A surface that mixes carboxylates with exposed hydrophobic side chains and the open edge of a β-strand poses an awkward problem: a binder has to cover the greasy parts while compensating the polar groups it takes away from water. This site on a DUF4809 family protein from Enterococcus presented that problem to a 67-residue minibinder.

Target sequence: MQATISHSTDLINGGCNACPTIKTMSYTLTLGQVTTPLEELDVPSLVMAIVLQAGFRQTLVMDFMDECIEFQYEEKRVRFVEQFGKQIYKTDEQEIISTQHQSTELLFQQVNQILTELFEIEAVAFVVV

Starting binder: PRPRRPLGRGRINYAEVLNPETTAETLRYAIAELEDFIEVTEREGRKPAFRRVAREVLAEVEAKLAQ

The predicted pose of the binder on its target:
């Protein structure tokens, strides 16, 4: 499966003559014919967008007491936890702690590690345009 | 530490949101949970990935309730 990542830089004025112009980045993920806006180019944003489109949307549970997101399918549960500055994907048998990546290559490698090892879905070929 | 929401179970099963037979009461409960979580985490600057998913789900629940 191929995913296309697009980005653009927008200049935003604060709406007044004295306001500084602010440079913002925006990202878009395209999987097949579906395009999803991304606020961040990071592990959780990519994993979540891909997993929900891959058919895990109907298995999603948001637990606001434990502050986690769960995906349950077949006999397996994948939990996403965001705690103490860490973002963790885990099952009963293993966990993968997401890290900040200095390159998109390393980012895509970790995303694919999570997708294949924890969610057991096909790795994604990322193309940046 | 910030106060926790007083409900004993703060949980949204997305299959219930997708179910065409889901009641308006269930949808309104989901909206309340999502809005509270988004507000608190945004104010505290934490759980950004969770908050992004919560916003997407909130938009879908609101759209369904408006039907």
């Amino acid at each position: 499966m191929q995913a296309t990542i697009s980005h653009s830089t927008d200049l935003i004025n604060g709406g007044c003559n004295a306001c500084p112009t602010i440079k913002t980045m925006s990202y878009t993920l395209t999987l097949g014919q579906v395009t999803t806006p991304l606020e961040e180019l990071d592990v959780p944003s990519l994993v979540m967008a891909i997993v929900l489109q891959a058919g895990f949307r109907q298995t999603l549970v948001m637990d606001f007491m434990d502050e986690c997101i769960e995906f349950q399918y077949e006999e397996k549960r994948v939990r996403f936890v965001e705690q103490f500055g860490k973002q963790i994907y885990k099952t009963d048998e293993q966990e993968i702690i997401s890290t900040q990546h200095q390159s998109t290559e390393l980012l895509f490698q970790q995303v694919n590690q999570i997708l294949t090892e924890l969610f057991e879905i096909e790795a994604v070929a990322f193309v940046v345009v | 530490p910030r106060p926790r929401r007083p409900l004993g179970r703060g949980r949204i099963n997305y299959a219930e949101v997708l179910n065409p037979e889901t009641t308006a009461e269930t949808l309104r409960y989901a909206i309340a949970e999502l809005e509270d979580f988004i507000e608190v985490t945004e104010r505290e600057g934490r759980k950004p990935a969770f908050r992004r998913v919560a916003r997407e789900v909130l938009a879908e629940v609101e759209a369904k309730l408006a039907q």

All structures and binding effects described here were predicted by computation, and none was measured in a laboratory.

The first mutant combined I12L and Y14R. The binder's strand residue I12 lay against target F64, and its helical Y14 against target R57 and L60. The pair was likely an improvement and was kept. L12 added packing on target M62, while R14 hydrogen-bonded to the backbone of target R57 despite their like charges. Either could have supplied the gain.

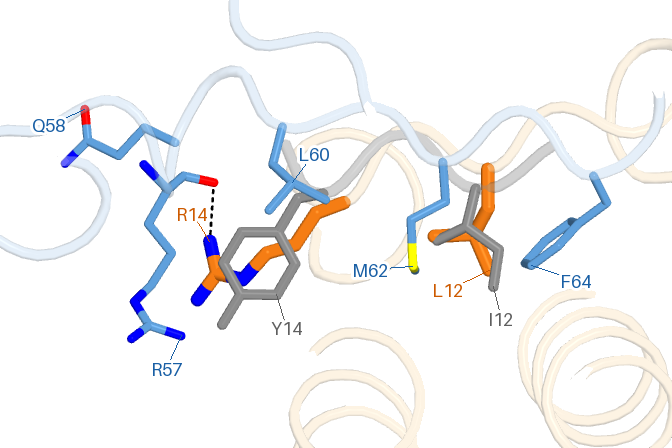
I12L and Y14R (old side chains gray, new ones orange) with target R57, L60, M62 and F64 (blue). Here and below, any dashes link polar atoms that lie close in one sampled model; the text follows the consensus of the predictions, so the two can differ.

R11A removed the binder's salt bridges to target D63 and E70, while R14Y restored tyrosine beside target R57 and L60. Together they made predicted binding weaker and were dropped. A11 only grazed the target, and Y14 lacked the hydrogen bond to R57, so lost polar contacts were the probable cause.

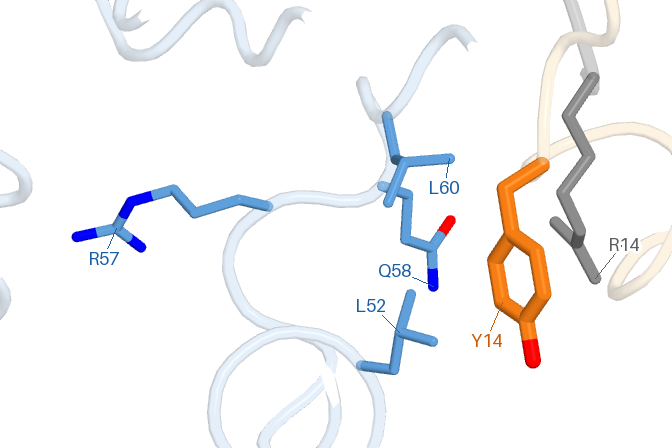
R14Y with target R57, Q58 and L60.

G10L and K47A changed binder loops: G10 paired with the backbone of target F64, and K47 bonded to target E67 and the E82 backbone. For modelled binding, the pair was inconsequential and was not kept. L10 reached target M65, while A47 gave up both polar bonds. The effects may have been small or may have cancelled.

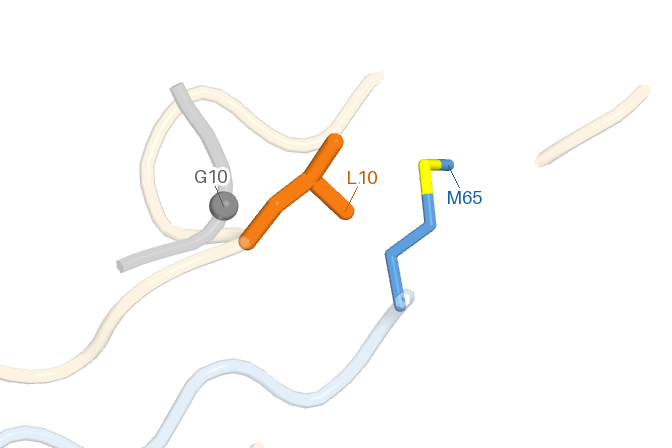
G10L with target M65.

F50I replaced a ring on the binder's third helix that touched target M62, F64, E67, C68 and I69. Relative to the best design so far, it was likely beneficial, and it was carried forward. I50 settled against target I69, F80 and E82, and binder V53 and A54 now reached target M62. The smaller hydrophobe probably let the helix seat more closely.

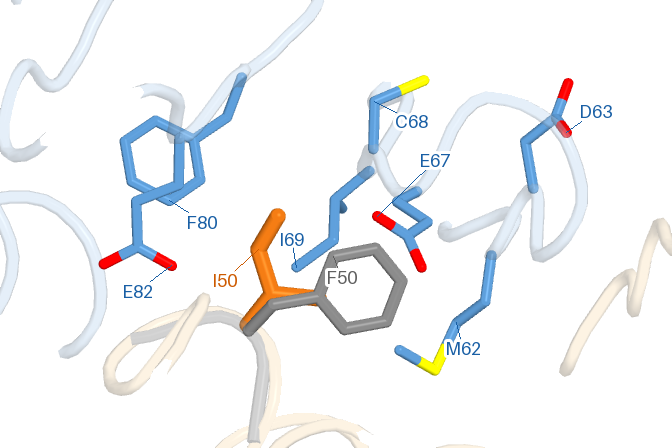
F50I with target M62, I69, F80 and E82.

L12S, R14Y and I50H altered the binder's contacts with target F64, with R57 and L60, and with I69, F80 and E82, respectively. Basically, they pushed predicted binding sharply downward and were discarded. The binder could no longer be placed reliably, leaving no contacts to interpret, though making two hydrophobic positions polar was a plausible cause.

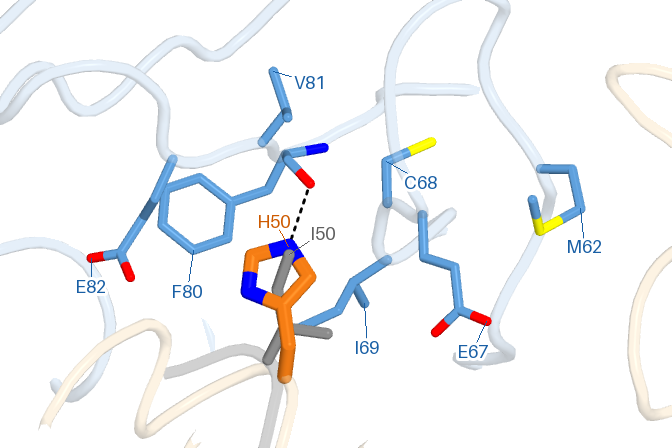
I50H with target I69, F80 and E82.

P48R replaced a proline that began the binder's third helix and rested on target E82. It was likely a wash, so proline stayed. R48 formed a salt bridge with target E40, but the cost of desolvating and ordering an arginine may have consumed the benefit.

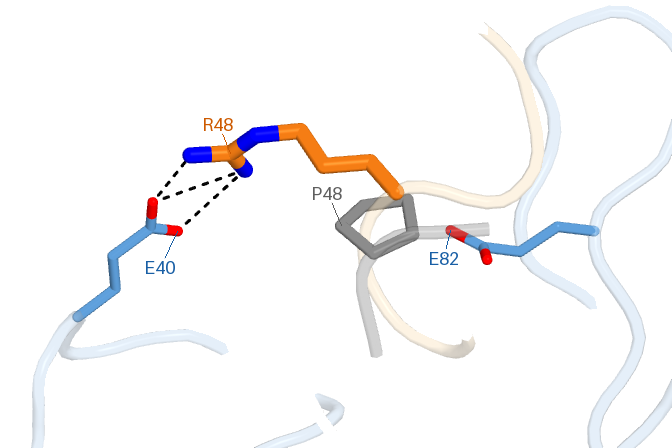
P48R with target E40 and E82.

K47A, now alone, removed the binder's salt bridge to target E67 and a hydrogen bond to the target's E82 backbone. It left predicted binding essentially unchanged, and lysine stayed. A47 still touched E82, and the lost bonds were apparently worth little.

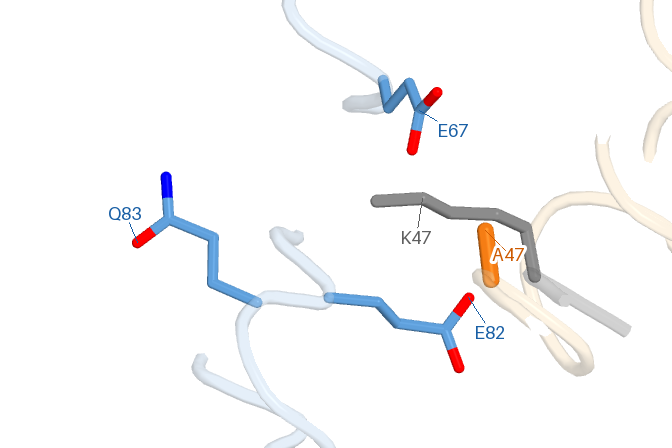
K47A with target E67, E82 and Q83.

F37H changed a ring on the binder's second helix that leaned on target F64 and E67. For computed binding, it was very harmful and was rejected. H37 touched target M62 and E67, and the binder's strand slipped two residues along the target's edge. A polar imidazole probably made a poor substitute for phenyl, although the movement complicated that reading.

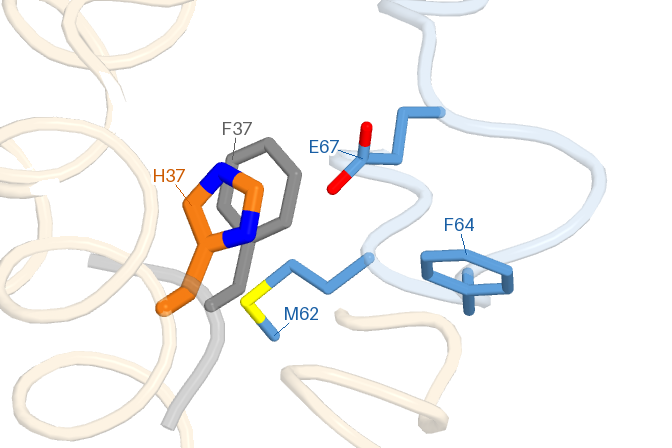
F37H with target M62, F64 and E67.

N13D, A49T and E56Q came together. Binder N13 had touched target V61, A49 sat against target P44 and F80, and E56 had no lasting partner. Against the best design so far, the trio was likely beneficial and was adopted. D13 formed a salt bridge with target R57, T49 added hydrogen bonds to target E82 and Q87, and Q56 bonded to target E39. The strand also changed register, pairing binder G10 with target M62 and binder L12 with target L60. Better polar matching probably helped, but no single mutation could take the credit.

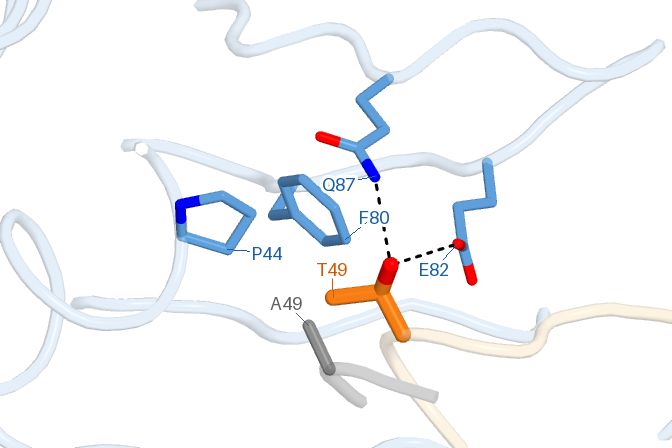
A49T with target P44, F80, E82 and Q87.

D13L and P48E replaced the binder's aspartate opposite target R57 and its proline on target E82. In essence, they pushed expected binding far downward, and neither was kept. L13 touched target T59 but could form no salt bridge, and E48 brought negative charge to an acidic patch. Both plausibly hurt.

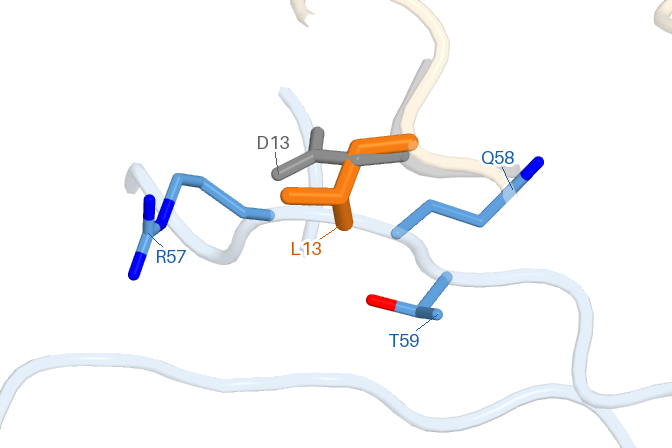
D13L with target R57, Q58 and T59.

D13E lengthened that same partner of target R57, while F37I removed the binder's ring from target M62 and E67. This was likely a major setback and was dropped. E13 preserved the salt bridge, but I37 no longer reached E67, and binder L34 lost target M62. That suggested poorer packing, though a cost from the longer acid could not be excluded.

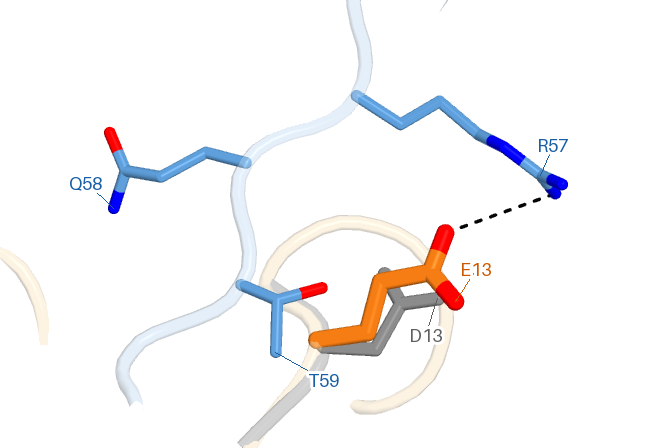
D13E with target R57, Q58 and T59.

G10W and T49R changed the binder's glycine paired with target M62 and its threonine bonded to target E82 and Q87. They made modelled binding weaker and were set aside. W10 added packing on target M62 and D63. R49 lost the threonine's side-chain bonds and took target D42 and S45 from binder R52, so the two arginines may simply have competed.

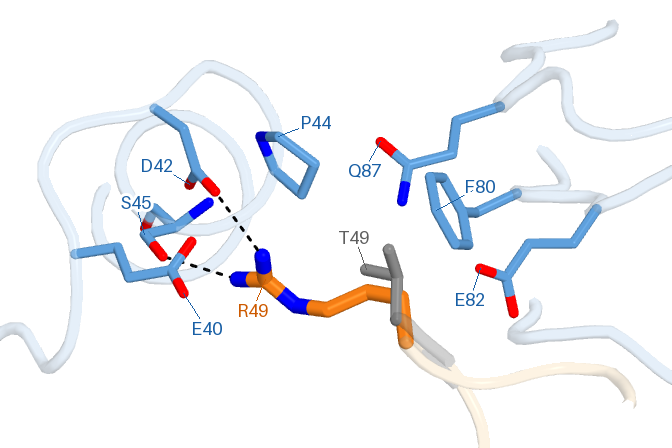
T49R with target D42, S45, E82 and Q87.

E16Y and F37V replaced a binder glutamate that only brushed target R57 and the ring lying on target M62 and E67. For predicted binding, the pair was harmful and was not retained. Y16 found no stable partner, and V37 kept M62 but lost E67, again suggesting that a branched aliphatic could not fill the ring's place.

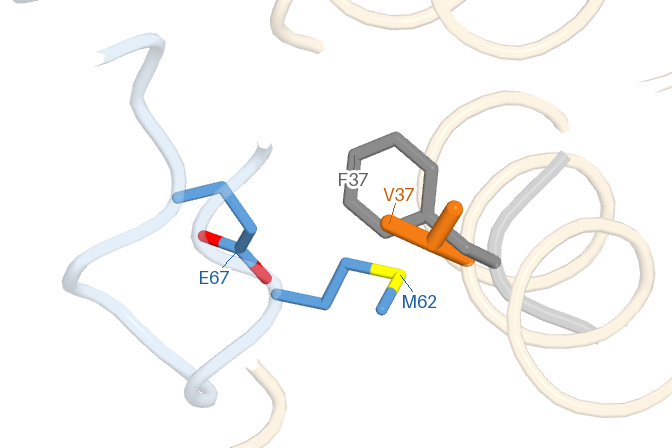
F37V with target M62 and E67.

L12Y altered the binder's strand leucine, which paired with target L60 and rested against target M62. Compared with the best design so far, it was likely highly detrimental, so leucine stayed. Y12 kept both interactions, so the contacts did not explain the loss. Perhaps the phenol was too bulky or too polar.

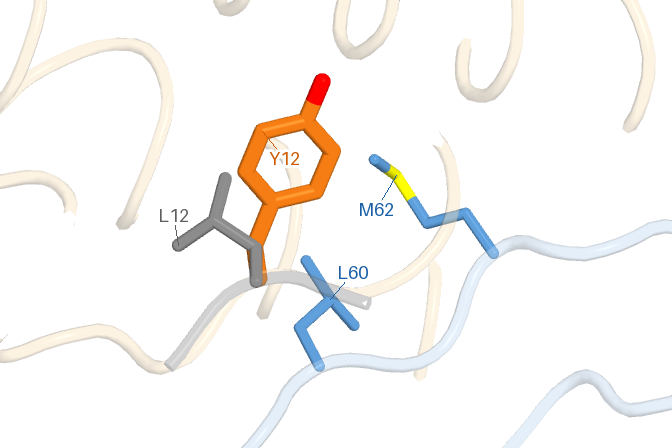
L12Y with target L60 and M62.

R11H, T49H and R52D changed the binder residues bonded to target E70, to E82 and Q87, and to D42 and S45, respectively. Basically, they drove computed binding steeply downward and were rejected. H11 hardly reached the target, H49 bonded to D42 and E82 but lost Q87, and D52 held no steady contact. Removing two arginines and adding an acid probably suited this anionic surface badly.

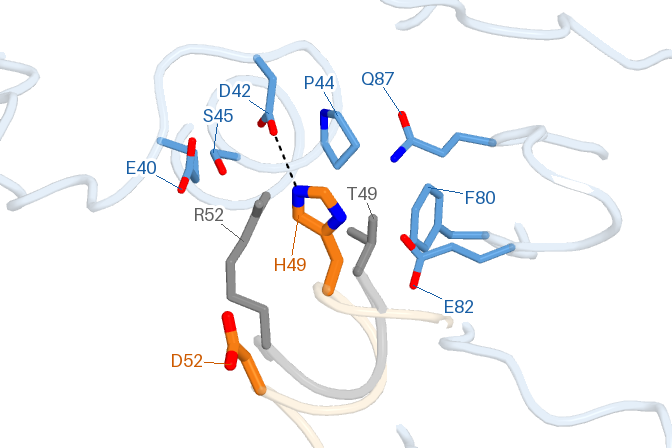
T49H and R52D with target E40, D42, S45, E82 and Q87.

F37Y, T49Q and I50Q altered the binder's ring on target M62 and E67, its hydroxyl at target E82 and Q87, and its hydrophobe against target I69 and F80. The combination was likely a large setback and was not kept. Y37 lost E67, Q49 lost the side-chain hydrogen bonds, and Q50 left F80 and bonded to the backbone of target V61 and C68. Those bonds may not have repaid the burial of an amide, but the blame could not be apportioned.

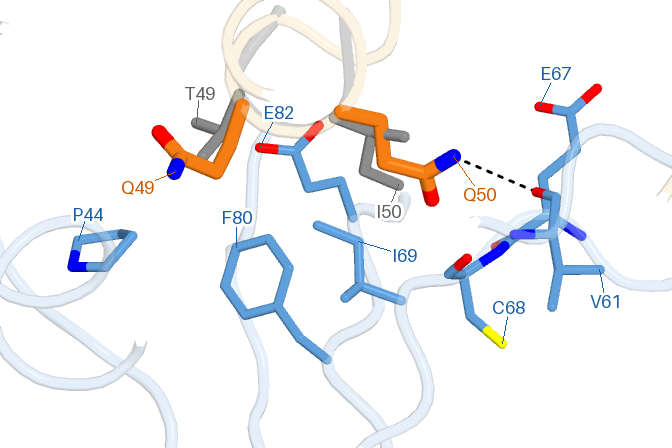
T49Q and I50Q with target P44, V61, C68, I69, F80 and E82.

The best design overall carried I12L, N13D, Y14R, A49T, F50I and E56Q. It was predicted to bind far better than the start, with a confidently modelled interface.

Final binder: PRPRRPLGRGRLDRAEVLNPETTAETLRYAIAELEDFIEVTEREGRKPTIRRVARQVLAEVEAKLAQ

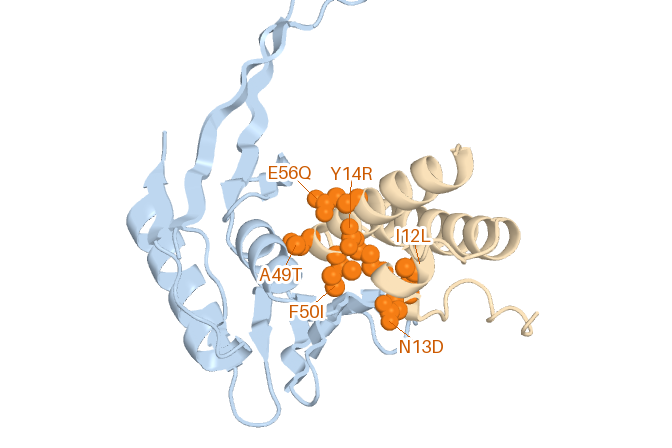
The final complex, with the target pale blue, the binder pale orange and the side chains that differ from the start as orange spheres.

The predictions favored a binder whose residues 10, 12 and 14 paired backbone to backbone with the target's exposed strand, supported by well-fitted hydrophobes: leucine at 12 against target M62, phenylalanine at 37 across target M62 and E67, and isoleucine at 50 against target I69 and F80. Single mutations supported each of those three side chains. Around them, on the less direct evidence of combined mutations, the models preferred arginine at 11 for target E70, aspartate at 13 for target R57, arginine at 14, threonine at 49 for target E82 and Q87, arginine at 52 for target D42 and S45, and glutamine at 56 for target E39.

Salt bridges from binder positions 47 and 48 made little predicted difference. The changes to avoid were those seen in the poorer mutants: polar replacements at 12, 37 or 50, aliphatic ones at 37, larger side chains at 49, loss of the arginines at 11 and 52, and new acids facing the target's carboxylates.